Engineer: The target is a DUF86 domain-containing protein from Flavobacteriales: MEIDKNLFRLEHIAENIERIENLIKILHSFDNFERKWIESEAMIQCFEIIGEAANHISEDLKGKYPEVAWNEIRGMRNYISHEYFGLQLDSLWDAAINDIPILKKQILKIKSDLTTKS

The starting binder is a nanobody, numbered sequentially along its chain: EVQLVESGGGLVQAGGFLRLSCELRGSTSRIRGMAWFRQAPGKEREFVAGMGLYPYYAEFVKGRFTISRDNAKSTVYLQMSSLKPEDTAIYFCARAKLSLYLRRPENIDYWGRGTQVTVSS

Predicted starting complex, target first:
Amino acid sequence: MEIDKNLFRLEHIAENIERIENLIKILHSFDNFERKWIESEAMIQCFEIIGEAANHISEDLKGKYPEVAWNEIRGMRNYISHEYFGLQLDSLWDAAINDIPILKKQILKIKSDLTTKS
Amino acid sequence: EVQLVESGGGLVQAGGFLRLSCELRGSTSRIRGMAWFRQAPGKEREFVAGMGLYPYYAEFVKGRFTISRDNAKSTVYLQMSSLKPEDTAIYFCARAKLSLYLRRPENIDYWGRGTQVTVSS
Repeated sequence: MEIDKNLFRLEHIAENIERIENLIKILHSFDNFERKWIESEAMIQCFEIIGEAANHISEDLKGKYPEVAWNEIRGMRNYISHEYFGLQLDSLWDAAINDIPILKKQILKIKSDLTTKS
Repeated sequence: EVQLVESGGGLVQAGGFLRLSCELRGSTSRIRGMAWFRQAPGKEREFVAGMGLYPYYAEFVKGRFTISRDNAKSTVYLQMSSLKPEDTAIYFCARAKLSLYLRRPENIDYWGRGTQVTVSS
């Protein structure tokens, strides 16, 4: 039960990481990200969904993978939800380019560990 | 070549305030992945505040310090208020490539030289 819920949340994170990667390909640059409101709203939503899914992962699992920035990812969702107009798009774009690839590797590792027992 | 230049440290009485500045030199891009750490004698550097995807703070300084940035000046600020003698330390500006990992000193790419903050009782 708890493993199934964690896997569900990890799948949501991975799906939205892939959506961010696709959006980067479409946008090519920060200048386009800032100007193209449909695509920028889509990327913001992907980050929010990643943060929400990460927030609902069990504390036991988070404790096993302390290298993942769990608290910072949860804070990201909270910031987007409450401080939307203070959101700095250059910081979001930089996270998409630099942080998301690392998170992807971490999330895929956790998924693999949960589905590979012995 | 990236360089971080801190300023604004000094001696202040308890309950006072200081504003630290960190200018990022050698970069033409927007400020990202910037943080403040501090180190008291004989102790490890510890995270104080970061400006990554959003501003966040170490638990011990939340409510007293505010981090902000000015992209036009390539500068990050730490506004410190309600200072305590326990805040006495060398304050270091730091930059990391990974904005989500600013709390971890091992992920810092560049360190400033530090600025001394001394809070007298």

Analyst: The structures and outcomes here are computed, so every statement about binding is a prediction from a modeled interface, not a measurement.

Engineer: The starting nanobody is our template. Its S99, in CDR3, makes a backbone hydrogen bond to target D99. What does S99A do?

Analyst: The predicted effect is neutral, and the template stays. Alanine keeps that bond, which suggests the serine hydroxyl is dispensable.

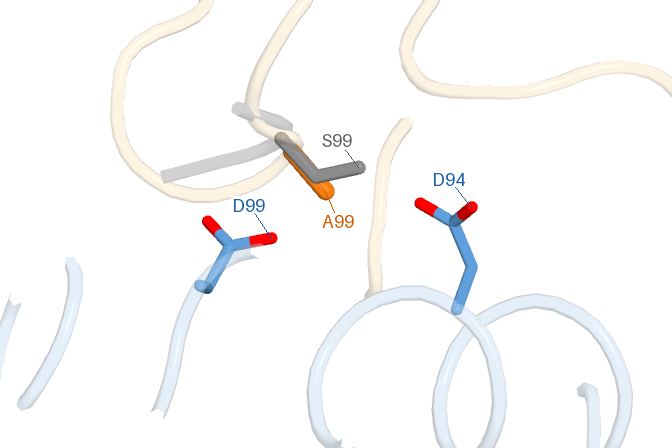
S99A beside target D94 and D99, with the old side chain in gray, the new one in orange and target residues in blue. Dashes in these pictures mark polar contacts in a single prediction; a bond that most other predictions lack is treated as absent in the text.

Engineer: In CDR2, Y54 lies against target G75, M76 and Y79 and hydrogen-bonds to the backbone of E72. What about Y54L?

Analyst: It is strongly disfavored by the calculation. Leucine still touches G75, M76 and Y79 but cannot make the hydrogen bond, and binder L100 loses contact with target E72. Glycine leaves an exposed patch on a helix, which a flat ring probably covers better than a branched chain.

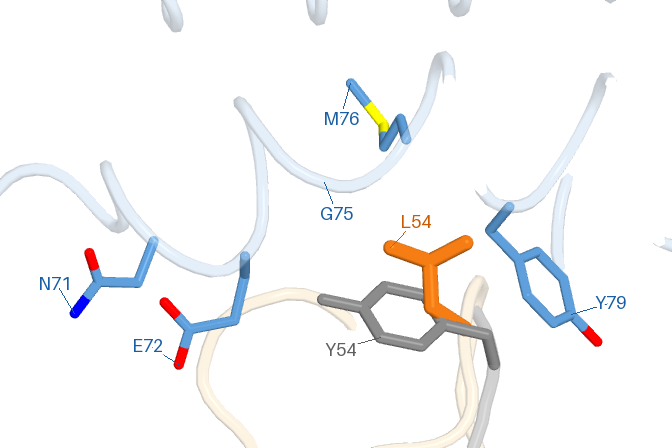
Y54L with target E72, G75, M76 and Y79.

Engineer: Y101 in CDR3 rests on target A69 and hydrogen-bonds to Q106. How does Y101F fare?

Analyst: The predicted effect is negative. The ring stays on A69, but the Q106 bond is gone, as is the contact between binder L100 and target E72. Since only the hydroxyl is removed, it appears to help position this loop.

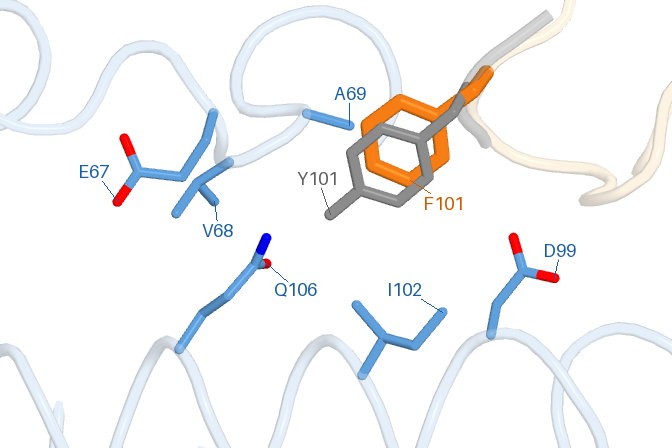
Y101F among target A69, I102 and Q106.

Engineer: And Y101R, at the same spot by target A69 and Q106?

Analyst: The calculation disfavors it. Arginine keeps the A69 contact and bonds to the target's E67 backbone instead of Q106. Binder L53 gains a backbone bond with target Q88, while binder N71 and L100 lose target D90 and E72, respectively. A flexible polar chain seems a poor replacement for a ring with a polar tip.

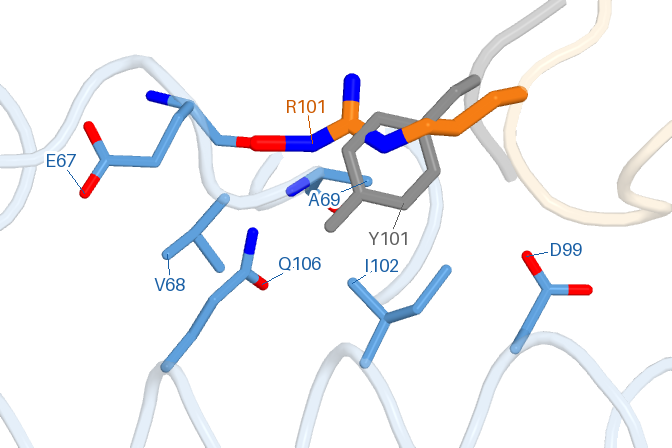
Y101R with target E67, A69 and Q106.

Engineer: L98, also in CDR3, nestles against target N98, D99 and I102. What happens with L98S?

Analyst: The prediction is essentially unchanged, so we keep leucine. Serine trades that packing for a hydrogen bond to target D99. Other contacts shift too: binder R30 gains a salt bridge to target D90, for example, while binder P55 leaves target Y79. The gains and losses may simply cancel.

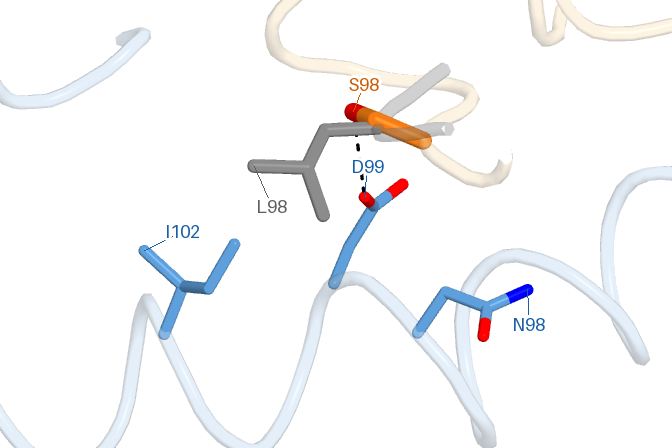
L98S beside target N98, D99 and I102.

Engineer: What if Y54D replaces the ring that covers target G75, M76 and Y79 and bonds to E72?

Analyst: The predicted effect is strongly negative, and no reliable binding arrangement emerges. Aspartate is short and charged, so it probably cannot cover this largely nonpolar patch, and acidic E72 may repel it.

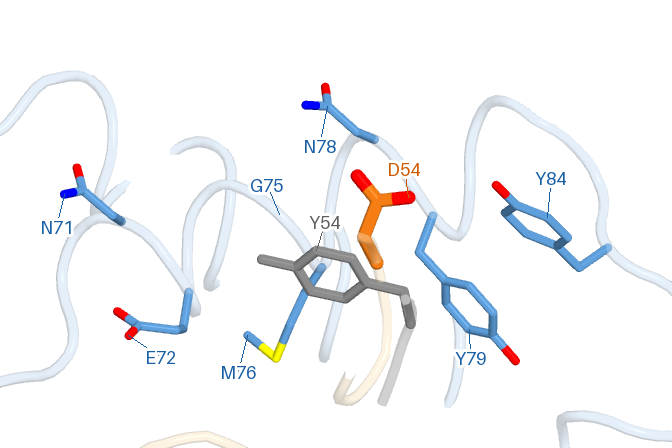
Y54D near target E72, G75, M76 and Y79.

Engineer: This design combines L53I, K97R and S99A. L53 in CDR2 contacts target M76, L92 and A95. In CDR3, K97 grazes target N98, and S99 has its backbone bond to D99.

Analyst: The combination is favored by the calculation and becomes the template. I53 sits against target S91, L92 and A95 and makes a backbone-to-backbone bond with Q88. R97 only brushes N98 and D99, and A99 keeps its bond. Binder R30 gains a salt bridge to target D94 and binder R103 meets target E72, though binder R32 and N71 each give up a contact. S99A was neutral alone, so the benefit may come from the other substitutions, but they cannot be separated.

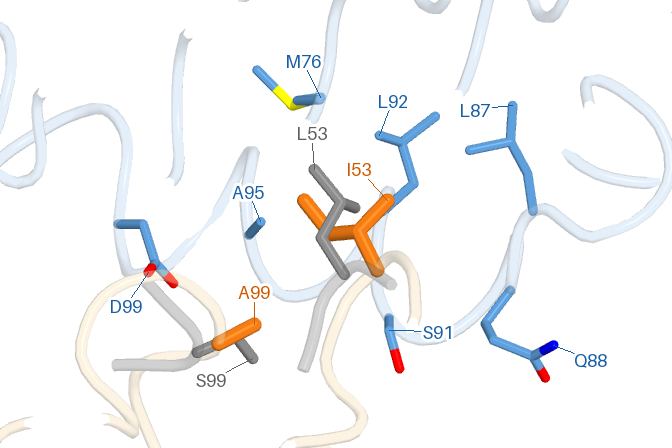
L53I and S99A with target Q88, S91, L92, A95 and D99.

Engineer: In this template, Y54 still covers target G75, M76 and Y79, and it bonds to the backbones of E72 and M76. What does Y54R give?

Analyst: A negative predicted effect. The nanobody docks differently, with arginine against target I97 and making a backbone hydrogen bond to N98. That move suggests arginine cannot stand in for the ring at the original site.

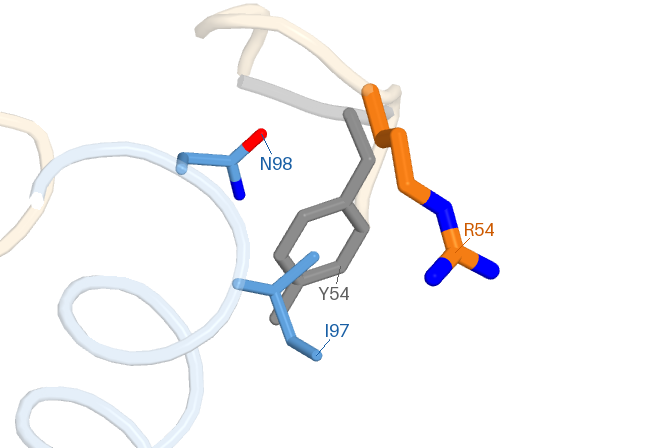
Y54R with target I97 and N98, with the old binder laid onto the new pose.

Engineer: Take R30K, P55L and R104Y together. R30 in CDR1 touches target D90 and forms a salt bridge with D94, P55 in CDR2 leans on target Y79, and R104 in CDR3 bonds to the target's P66 backbone.

Analyst: This design is heavily disfavored by the calculation, with no dependable placement on the target. Losing proline's rigidity or either arginine's hydrogen-bonding group could matter, but no single substitution can be blamed.

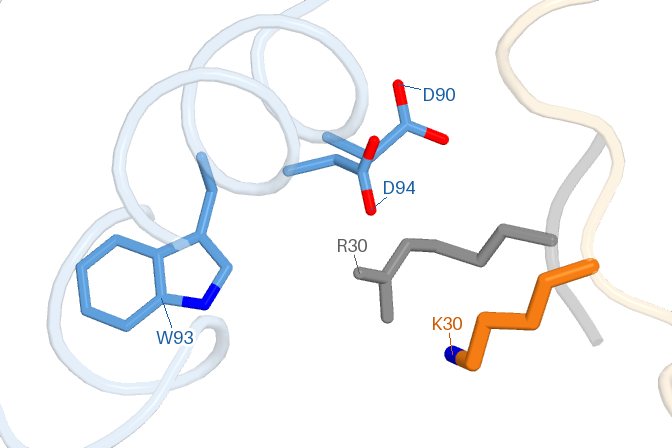
R30K near target D90, W93 and D94.

Engineer: Y56 in CDR2 lies against target E72. What about Y56Q?

Analyst: The predicted effect is positive, and Q56 joins the template. Glutamine hardly touches E72, whose salt bridge passes from binder R103 to R104. Binder R32 also regains its packing against target D94. Removing the ring may give the neighboring charged side chains room to pair more comfortably.

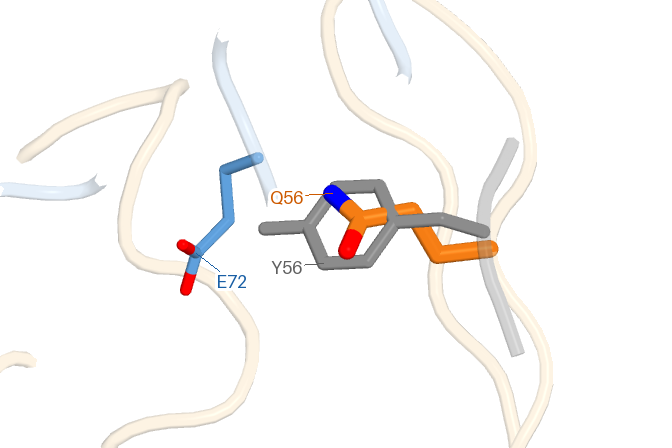
Y56Q beside target E72.

Engineer: How about L98F, where leucine meets target N98, D99 and I102?

Analyst: The calculation disfavors that design. Phenylalanine touches the same residues, so the contacts don't explain the loss. Since serine was tolerated, the site may accept a smaller side chain more readily than a bulky, rigid one.

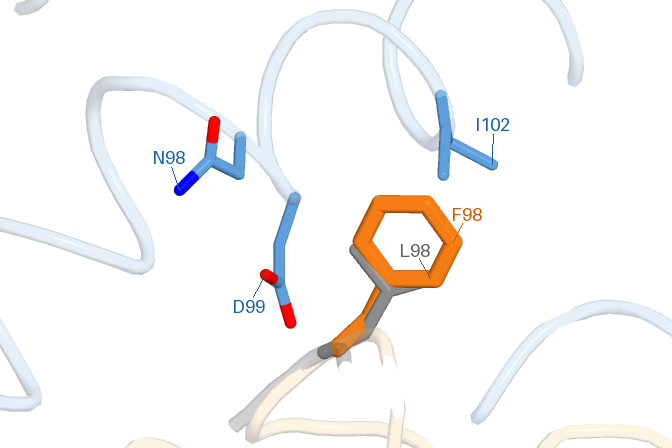
L98F with target N98, D99 and I102.

Engineer: R103 in CDR3 now only skims target E72. Does R103V change anything?

Analyst: The predicted effect is negligible, and the template keeps arginine. Valine settles against E72. With binder R104 supplying the salt bridge in this template, a charge at 103 seems unnecessary.

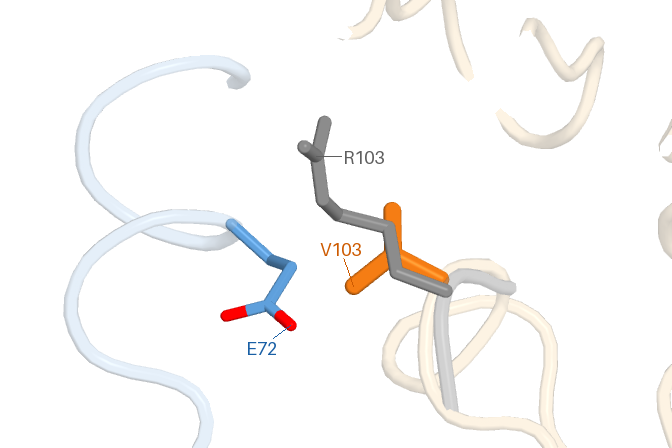
R103V beside target E72.

Engineer: Consider Y54A, P55K and R104K. Y54 has its E72 bond and its patch on target G75, M76 and Y79, and P55 also touches Y79. R104 pairs with target E72 and bonds to the backbones of E67 and V68.

Analyst: The predicted effect is severely negative, and the model finds no convincing complex. Losing the Y54 ring is a plausible cause, given the other substitutions there, but the changes at 55 and 104 may contribute.

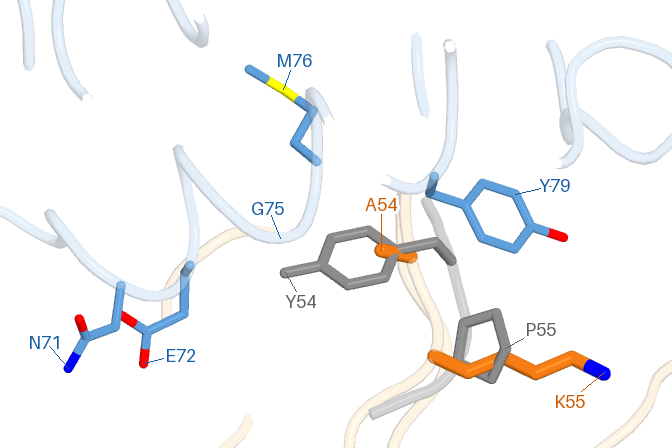
Y54A and P55K near target E72, G75, M76 and Y79.

Engineer: Y101 rests on target A69 in this template, without a bond to Q106. What does Y101K do?

Analyst: It is disfavored by the calculation. Like arginine, lysine touches A69 and bonds to the target's E67 backbone. Binder R30 trades its salt bridge with target D94 for contact with D90. Tyrosine is preferred even without the Q106 bond, so its shape probably matters as well as its hydroxyl.

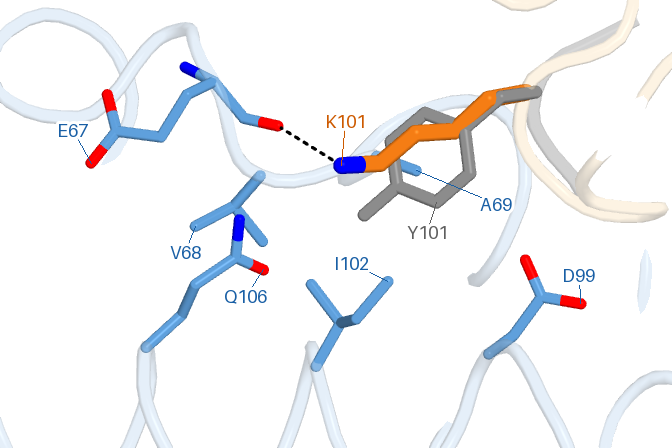
Y101K with target E67, A69 and Q106.

Engineer: D109 in CDR3 has no lasting contact with the target. What comes of D109A?

Analyst: The calculation favors it, so it enters the template. Alanine makes no stable contact either, but binder L100 now packs against target E72 and I73, and binder N71 regains its bond to target D90. Binder R30 loses its salt bridge to target D94, and binder R32 and I53 lose backbone bonds to target S91 and Q88. The benefit is presumably indirect, perhaps from reshaping CDR3 or removing a negative charge from a binder that faces an acidic surface.

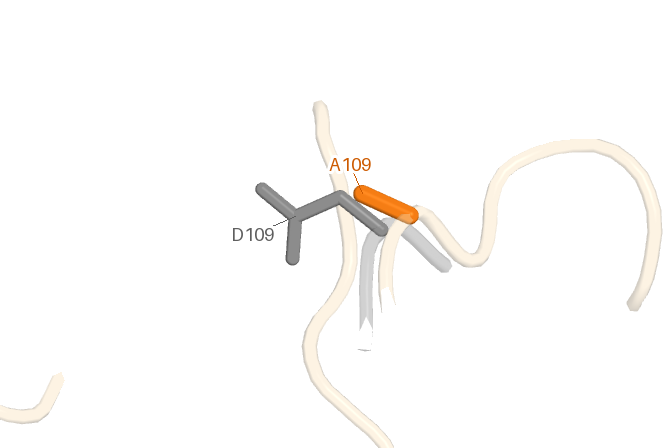
D109A, with no target residue close enough to be drawn.

Engineer: G33 in CDR1 also lacks a consistent target contact. And G33A?

Analyst: Its predicted effect is positive, and the template takes A33. Alanine gains no steady contact, and binder N71 loses its bond to target D90, so the contacts don't account for the result. Replacing glycine may stiffen the backbone next to binder R32.

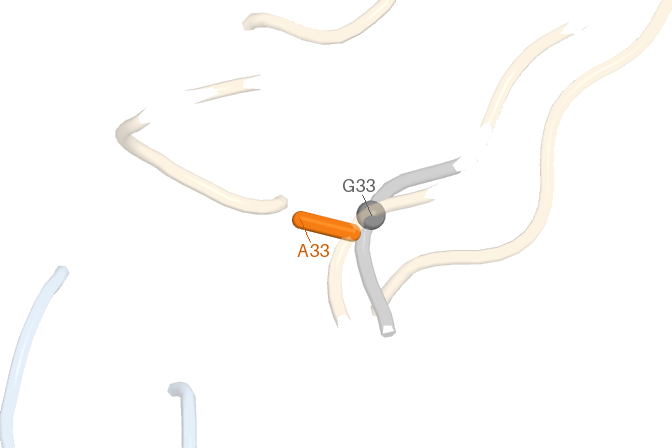
G33A, with no target residue near enough to show.

Engineer: What about Y54E, with tyrosine still bonded to the target's E72 backbone and covering G75, M76 and Y79?

Analyst: That design is sharply disfavored by the calculation. Glutamate touches G75 and Y79 but loses M76 and the E72 bond. As with aspartate, a negative charge probably suits this patch poorly.

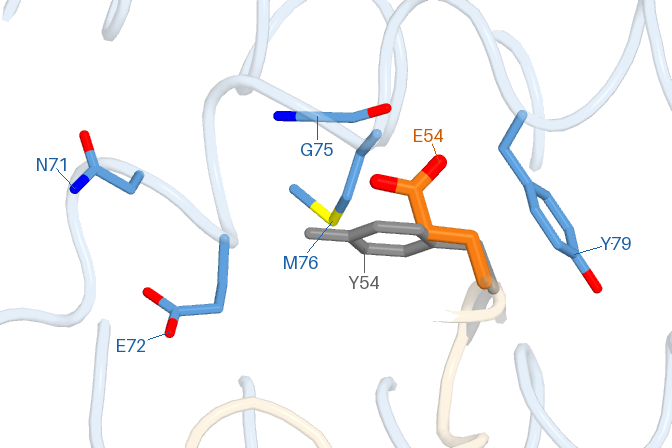
Y54E with target E72, G75, M76 and Y79.

Engineer: Which design is best overall?

Analyst: The template carrying G33A, L53I, Y56Q, K97R, S99A and D109A. The calculation favors it by a wide margin over the start, and its modeled interface is confident.

Its sequence is: EVQLVESGGGLVQAGGFLRLSCELRGSTSRIRAMAWFRQAPGKEREFVAGMGIYPQYAEFVKGRFTISRDNAKSTVYLQMSSLKPEDTAIYFCARARLALYLRRPENIAYWGRGTQVTVSS

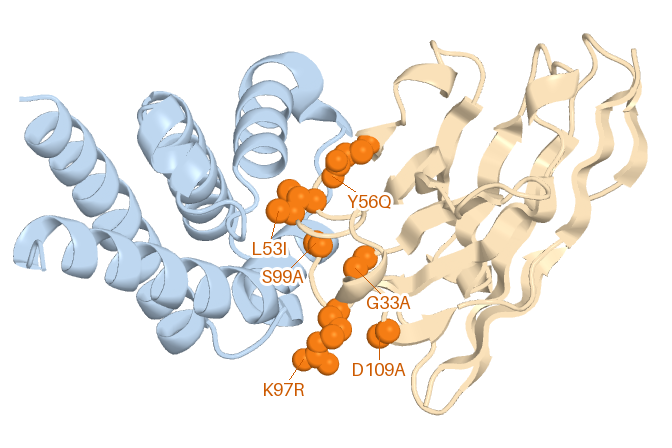
The final complex, with the target in pale blue, the binder in pale orange and the side chains that differ from the start as orange spheres.

Engineer: So what does this target want from a binder?

Analyst: Above all, the predictions favor tyrosine at binder position 54, covering target G75, M76 and Y79 and bonding to the E72 backbone. Beside it, I53 supplies nonpolar contact with target M76 and A95, and P55 rests on Y79. They also favor tyrosine at 101, which in the final model lies on target A69 and bonds to Q106 and the backbones of E67 and A69.

In that model, binder L100 packs against target E72, I73 and D99. Backbone bonds link binder 99 and 100 to target D99, and binder G52 to target S91. Binder R32 and framework R69 pair with target D94 and D90, while binder R104 bonds to the target's P66 backbone, though none of these arginines was changed alone.

The calculation favors glutamine over tyrosine at binder position 56, and alanine at 33 and 109, away from direct contact. It tolerates leucine or serine at 98, serine or alanine at 99, and arginine or valine at 103. It argues against phenylalanine at 98, phenylalanine or basic residues at 101, and replacing Y54, especially with leucine or an acidic residue.